The starting design, a 63-residue minibinder, sat against the probable tRNA-splicing endonuclease subunit sen15 of Schizosaccharomyces pombe, pairing a short strand with a strand of the target. All structures and binding effects described here were predicted by computation, and none was measured experimentally.

Target sequence: MQHNTFLPNDAVEEQKQNPYYGILRAVETDLRLGQRWCELKVHVLDIDLKTKRPLLSGIPVNGQLKDKLQYVLPLYLQETISIEFLSSVFDSMKKLSLPLVKDARGLSGDEFFLYLGIMCSDSTIVYYKITDGLIKPRQNDEE

Starting design: SRAEARRIAREAIRRVRAAGIPEVDPAEFEVSLPRELRDLPEGETEMKIPQMIALLELLRAAL

This is the structural model for those sequences.
């Protein structure tokens, strides 16, 4: 009802007109059934006043991020994107006042992250963590 | 500096575009979005997703 959950079959035909409906459903299914996330919700990001993109949120039940709200941006592998587009995703999330997730490895302490959920040609979903801002290099020694 | 970050980014963009489109590796990679580059013209950083991931990985090492 509030458009903050799945887009079930009783949703009007207008949802099928969204060019990202297919990737949204694919990533949602993988998160629900493959990754076993709960409390899945769909948000709409208004990128550059023309582009509306779905963003998924949910709560993993296992792993390091257990019980913490996470975000996944569904993407087709063949898409063309830019640094400006990625920046706009984070800006749009802030504009919606979504509770953002800080990256503990961030250098400034205000780096937020999300996952890119990328559907490959074999229909598997690959997840890449992306952080807005610089993060500490891997393998942190006392340098 | 912002100017130095842009110079490094433009070189990295050139290298990524010349290398072709890599495979997407699902492994442990994570990437950072450099804040100094938010204002680059959109066309300068437009590329396919696998190239963008490669670019961001390269920039994480260089910046």
């Amino acid at each position: 009802m509030q458009h903050n959950t799945f887009l079930p079959n009783d949703a009007v035909e207008e949802q099928k007109q969204n060019p990202y409906y297919g990737i949204l459903r694919a990533v949602e299914t993988d998160l629900r059934l493959g990754q076993r996330w709960c409390e899945l919700k769909v948000h709409v990001l208004d990128i550059d006043l023309k582009t509306k993109r779905p963003l998924l949120s949910g709560i993993p039940v296992n792993g390091q991020l257990k019980d913490k709200l996470q975000y996944v941006l569904p993407l087709y592998l063949q898409e063309t994107i830019s640094i400006e587009f990625l920046s706009s995703v984070f800006d749009s999330m802030k504009k919606l006042s979504l509770p953002l997730v800080k990256d503990a490895r961030g250098l400034s302490g205000d780096e937020f992250f999300l996952y890119l959920g990328i559907m490959c040609s074999d229909s598997t979903i690959v997840y890449y963590k992306i952080t807005d801002g610089l993060i500490k290099p891997r393998q942190n020694d006392e340098e | 500096s912002r100017a130095e970050a842009r110079r490094i980014a433009r070189e990295a963009i050139r290298r990524v575009r010349a290398a072709g489109i890599p495979e997407v590796d699902p492994a442990e990679f994570e990437v950072s979005l450099p804040r100094e580059l938010r204002d680059l013209p959109e066309g300068e950083t437009e590329m396919k997703i696998p190239q963008m991931i490669a670019l961001l990985e390269l920039l994480r090492a260089a910046l």

Binder V31 and L33 made backbone hydrogen bonds along target K129, T131 and G133, while L33 also lay against a target helix. Binder E30, R35 and R38 formed salt bridges, and I49, M52 and I53, on the second helix, met a largely hydrophobic surface. Each mutant was compared with the best design so far, termed the reference, which was initially the starting design.

The first mutant combined D25W and E42R, which essentially left predicted binding as it was. The tryptophan lay against target L77, I118, C120 and Y128, and the arginine replaced a like-charge approach to target E84 with a salt bridge. However, the backbone bond to Y128 and the packing of binder V24 were lost, perhaps offsetting these gains. Neither loop mutation was kept.

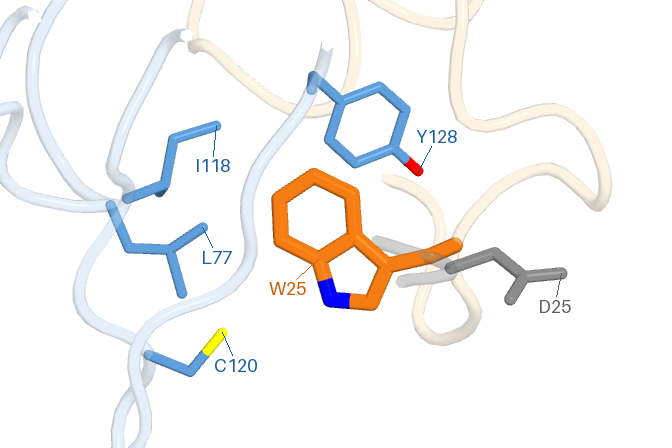
D25W beside target L77, I118, C120 and Y128, with the old side chain gray, the new one orange and target residues blue. Each close-up shows one of several predicted models, with close polar atoms joined by dashes; the text goes by what most predictions agree on, which may be fewer bonds.

Introduced into the reference, S32Y, L33Y, M52I and L56W produced a large loss in predicted binding. L33 and M52 had both rested on target I83 and L86, and bulky aromatics may have crowded this region. The mutant could not be placed reliably, however, so no single mutation could be blamed.

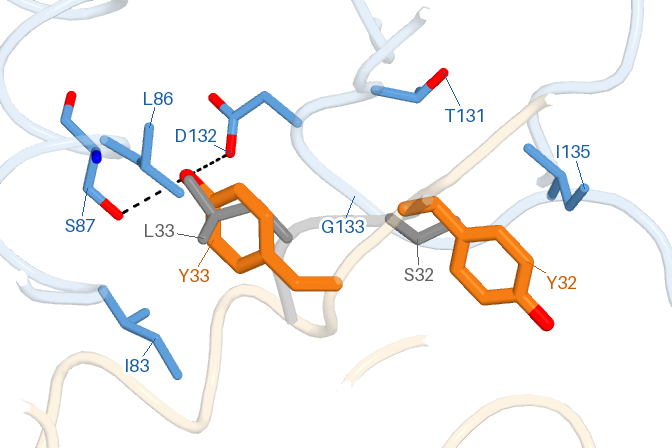
L33Y and S32Y with target I83, L86, S87, T131 and G133.

R35K left the modelled hold of the binder on the target looser. The loop arginine had formed salt bridges with target D110 and D132 and hydrogen bonds to their backbones, whereas lysine kept only the contact with target G133. Since the charge was conserved, the reach and multiple hydrogen-bond donors of the guanidinium group probably mattered in this setting.

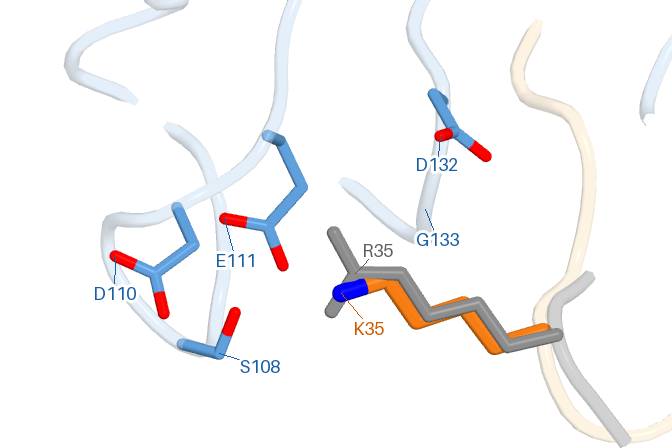
R35K with target S108, D110, E111, D132 and G133.

The predicted outcome of R35I, E42R and T45V was a greatly destabilized complex. Isoleucine could not reproduce the polar bonds to target D110 and D132, and valine lacked the hydroxyl that had bonded to the backbone of target I83. Salt bridges from binder R42 to target D48 and E84 apparently did not compensate.

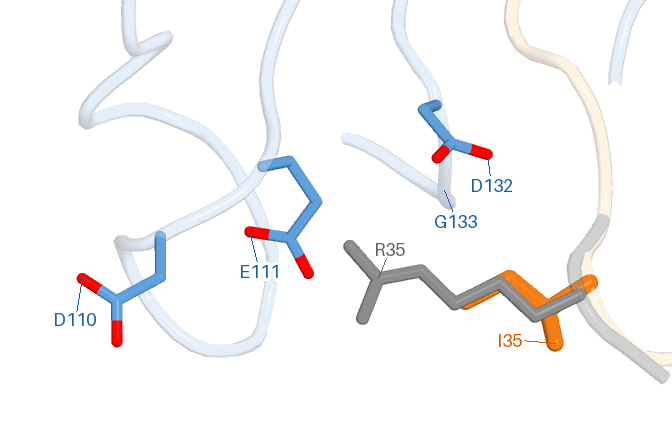
R35I with target D110, E111, D132 and G133.

What F29P, V31I, S32E and I53F did together was reduce computed binding. Proline gained a backbone bond with target K129, I31 kept the strand pairing, E32 met target L134 and I135, and F53 extended to target L116 and I118. Binder V24 and L33 lost some packing, but the contacts did not clearly explain the decline.

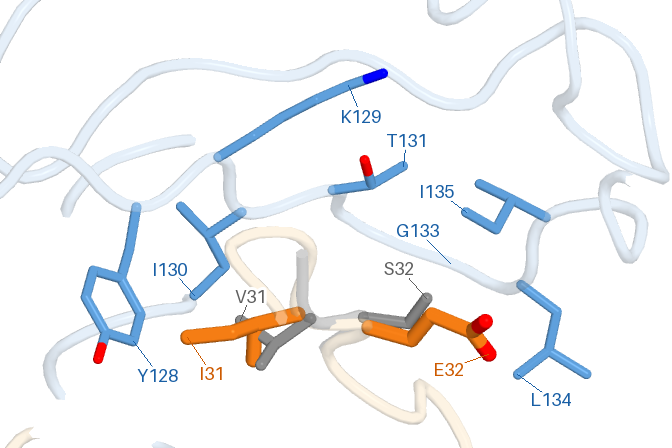
V31I and S32E with target Y128, K129, I130, T131, L134 and I135.

Placed in the second helix of the reference, R60P produced no net change in predicted binding. It removed contacts with target I135 and K136, but also a positive charge near target R105. These effects may have cancelled, and proline was perhaps tolerated because it lay near the end of the helix. The starting design remained the reference.

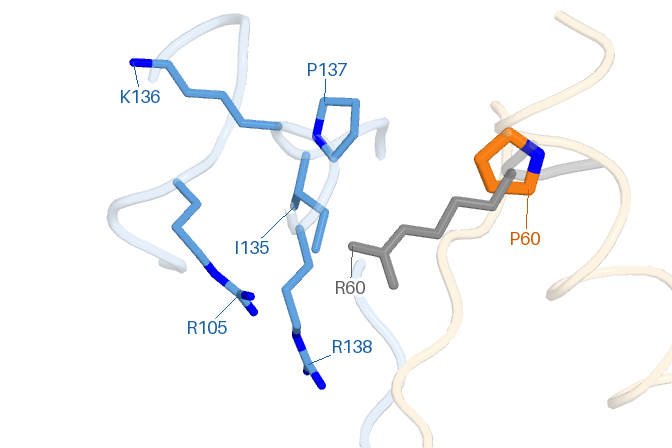
R60P with target R105, I135, K136, P137 and R138.

T45L and I49F left the predicted hold on the target slightly tighter, and this mutant became the reference. Phenylalanine kept target L75 and I118 as neighbours and reached L77, L116 and Y128, although it no longer lay on E79 or I81. Leucine gave up the threonine's hydrogen bond to target I83, while binder G43 gained backbone bonds with I83 and E84. Either the aromatic packing or the repositioned loop could have supplied the small gain.

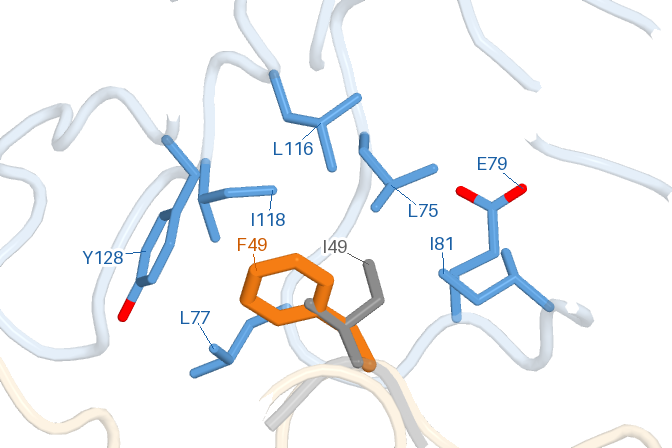
I49F with target L75, L77, I81, L116, I118 and Y128.

For E28Q, F29P, G43A and F49I, the computed outcome was a less stable complex. Glutamine gained hydrogen bonds with target Y128 and R138, and alanine touched target I83. Against this, position 49 withdrew from target L75, L116 and Y128, binder V24 from L77 and Y128, and binder L33 from F90. The thinner hydrophobic packing may have outweighed the additions.

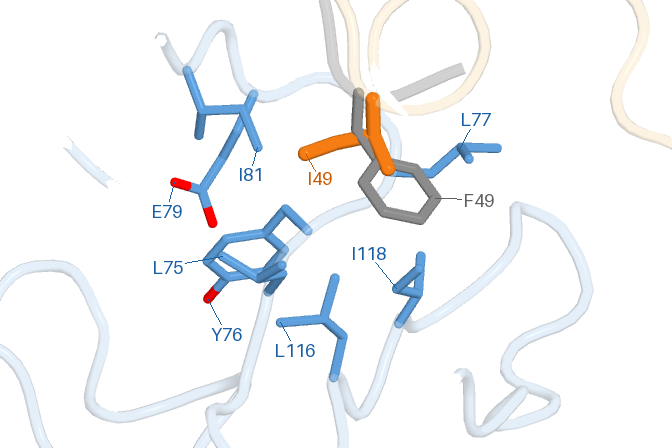
F49I with target L75, L77, E79, I81, L116 and I118.

What F29P, E44A and F49I did, in essence, was leave predicted binding unchanged, and they were not retained. Alanine removed a negative charge near target E84, proline preserved the contacts with target Y128 and K129, and isoleucine exchanged target L116 and Y128 for E79 and I81. Relief of repulsion may have balanced a cost elsewhere, or each change may have mattered little.

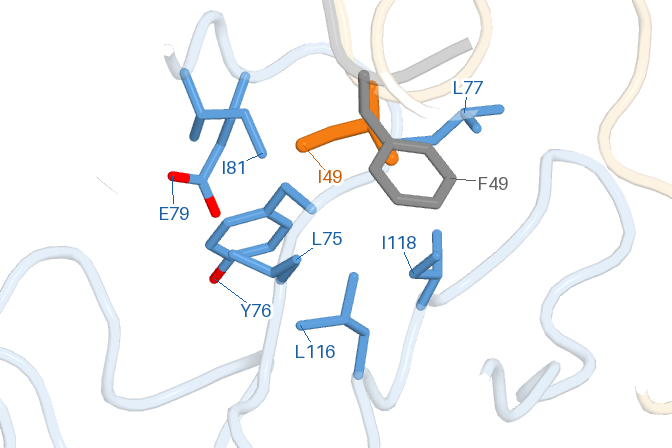
F49I with target L75, Y76, L77, I81, L116 and I118.

Introduced together, L37F and L45T produced no net change in modelled binding, so the reference stood. Threonine recovered its packing and hydrogen bond with target I83, whereas phenylalanine only grazed that residue, where leucine had rested against it. The binder's loop seemed to have traded one contact with I83 for another.

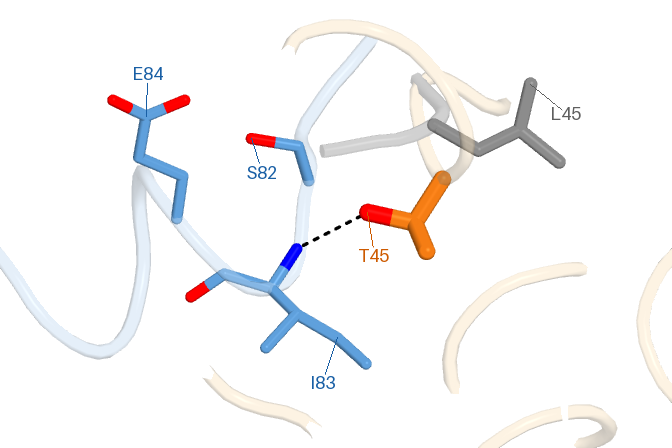
L45T with target S82, I83 and E84.

P34W, R38N, G43N and K48E left the predicted hold far looser. In the reference, these loop positions had engaged target Q78, I83, E84, S87 and D91, the last through a salt bridge from R38 that asparagine could not form. No dependable bound structure emerged for the mutant, leaving the cause unresolved.

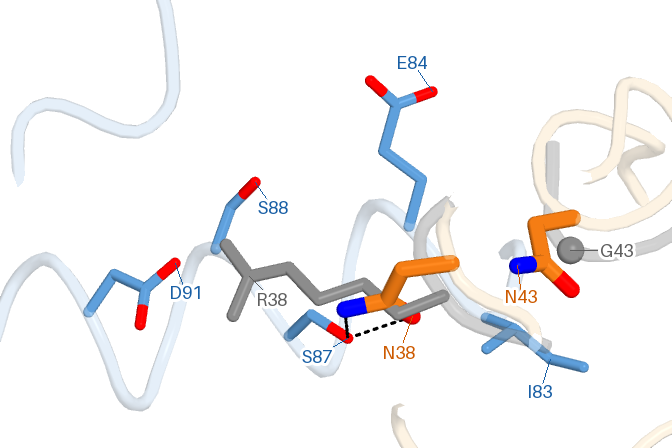
G43N and R38N with target I83, E84, S87, S88 and D91.

The predicted outcome of G43A, E44G, L45T and F49I was a more stable complex, and all were carried into the new reference. Alanine kept the backbone bonds with target I83 and E84 and added packing on I83, while glycine removed the charge near E84. T45 made little contact, I49 lay on target L75, L77, I81 and I118, and binder R38 gained a salt bridge with target D132. A flexible glycine may have helped the loop settle, although its contribution was not isolated.

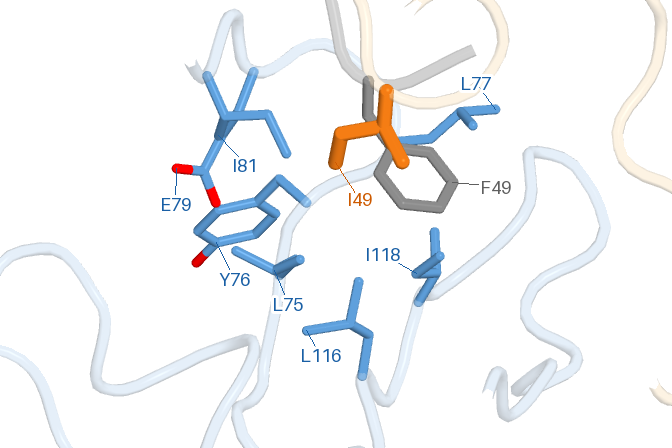
F49I among target L75, L77, E79, I81, L116 and I118.

What V24L, E28Q and E46P did was raise computed binding slightly, making this mutant the reference. Leucine reached target I118 in place of C120 and V126, and glutamine only brushed target Y128. Proline lay against target T80, to which the glutamate had hydrogen-bonded. Longer hydrophobic reach or a stiffer loop could have accounted for the improvement.

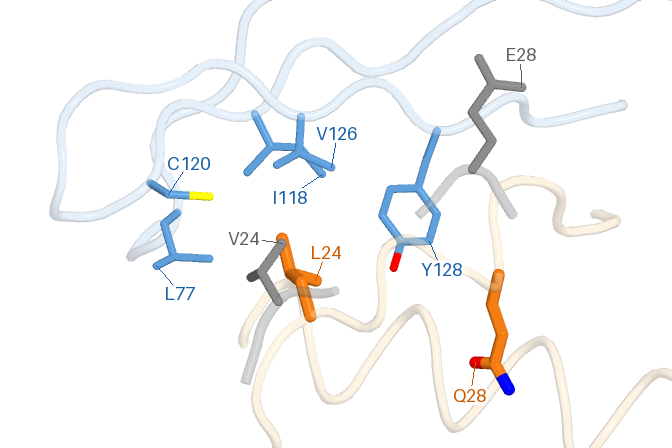
V24L and E28Q with target L77, I118, C120, V126 and Y128.

Introduced alone, L56W produced a large loss in predicted binding. The helix leucine had touched target I83, whereas tryptophan spread across target L86, L116 and I130, and binder L33 lost contact with L86, F90 and D132. The indole probably displaced L33 from its hydrophobic seat, which would also fit the poor result of the earlier mutant containing L56W.

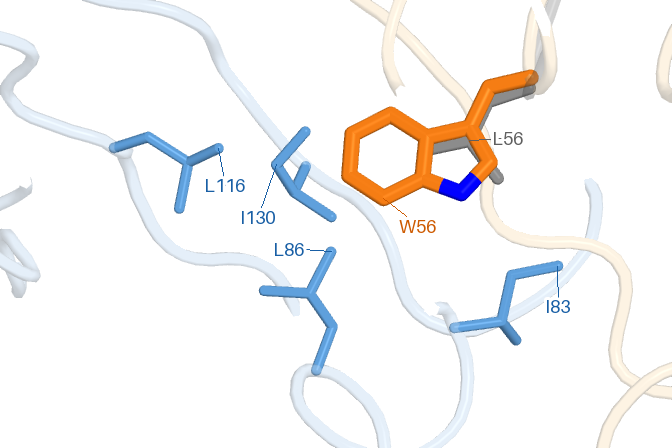
L56W with target I83, L86, L116 and I130.

S32H and G44A left the modelled hold about as it was and were set aside. Histidine settled against target I135, which the strand serine had scarcely reached, while alanine, like glycine, stayed at the margin of target S82 and E84. Glycine therefore did not appear essential at position 44.

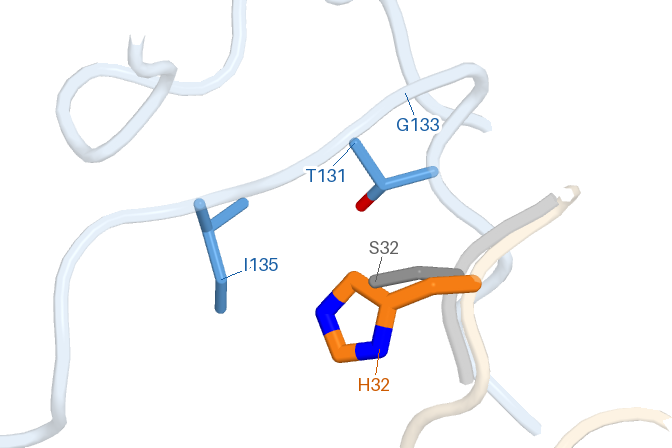
S32H with target T131, G133 and I135.

The computed outcome of L37F alone was a slightly more stable complex, which became the reference. Both side chains only skimmed target I83, so direct contact did not explain the gain. Binder S32 and P34 now met target L134, suggesting an indirect adjustment of the loop. Any benefit seemed to depend on context, since L37F had brought none alongside L45T in an earlier reference.

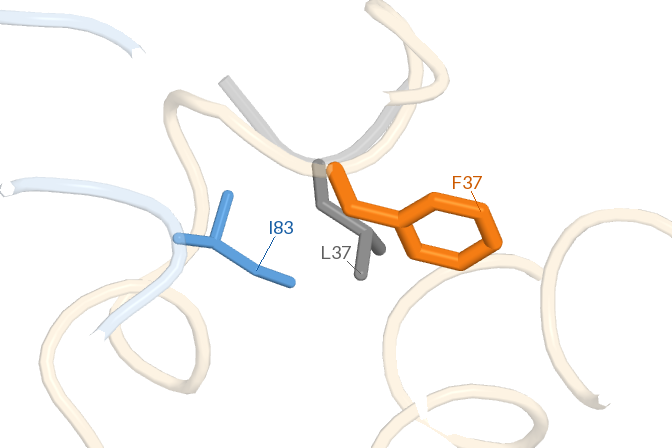
L37F with target I83.

Taken together, F29P, S32H, R35K and I53F essentially left predicted binding where it was, and none was kept. Lysine lost the salt bridges to target D110 and D132, but this time retained a bond to the D110 backbone. Proline preserved its backbone pairing, histidine met target I135, and phenylalanine added target L116 and I118. These contacts may have offset the cost seen with R35K alone.

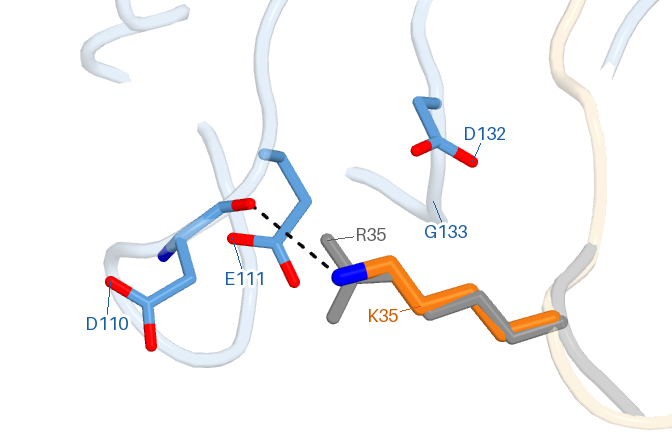
R35K with target D110, E111, D132 and G133.

Introduced into the reference by itself, F29P produced no net change in predicted binding and was not adopted. Proline kept the backbone bond with target K129 and leaned on Y128 instead of R138, while binder L24 and D25 lost their contacts with Y128. This suggested that F29P had not by itself caused the earlier losses in mutants containing it.

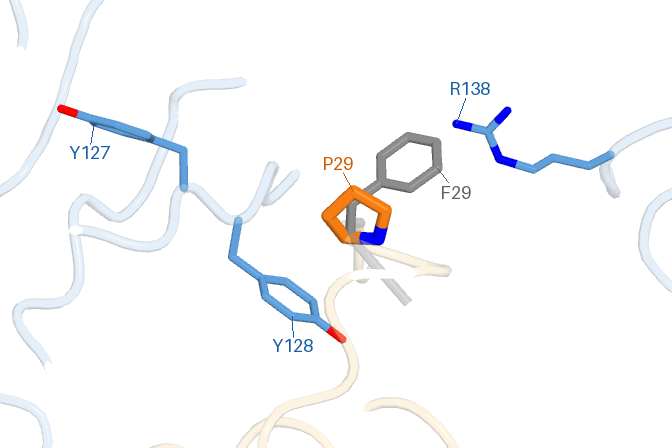
F29P with target Y127, Y128 and R138.

The best design overall was thus the reference established by L37F. It differed from the start by V24L, E28Q, L37F, G43A, E44G and E46P, positions 45 and 49 having returned to threonine and isoleucine. It was predicted to bind far better than the starting design, with a confidently modelled interface.

Final design: SRAEARRIAREAIRRVRAAGIPELDPAQFEVSLPREFRDLPEAGTPMKIPQMIALLELLRAAL

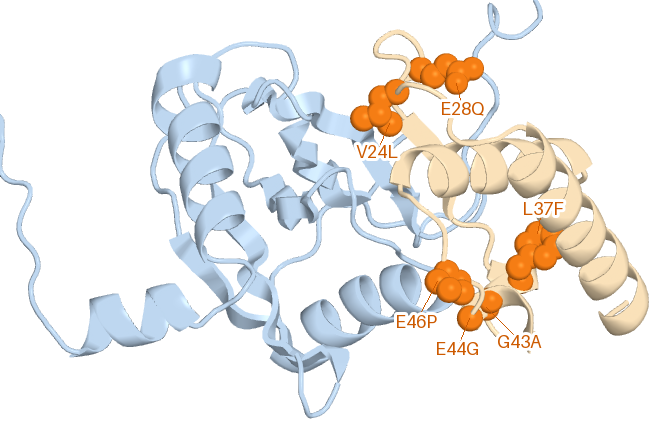
The whole final complex, with the target pale blue, the binder pale orange and side chains that differ from the start as orange spheres.

Overall, the predictions favored a binder that paired its backbone at positions 29, 31 and 33 with target K129, T131 and G133, and seated L33 against target I83, L86, F90 and I130, with a moderately sized leucine nearby at 56. A second hydrophobic group, L24, I49 and I53, covered target L75, L77, I81, I118 and Y128, with phenylalanine also accommodated at 49. Around these, the preferred design used complementary charges: E30 for target R105, K129 and R138, R38 for target D91, and R35 for target D110 and D132. Beside target I83 and E84, the predictions favored small, uncharged residues at 43 and 44, with 43 bonding through its backbone. They argued against tryptophan at 56, crowding around L33 and giving up arginine at 35, and added contacts offered little when they displaced existing ones.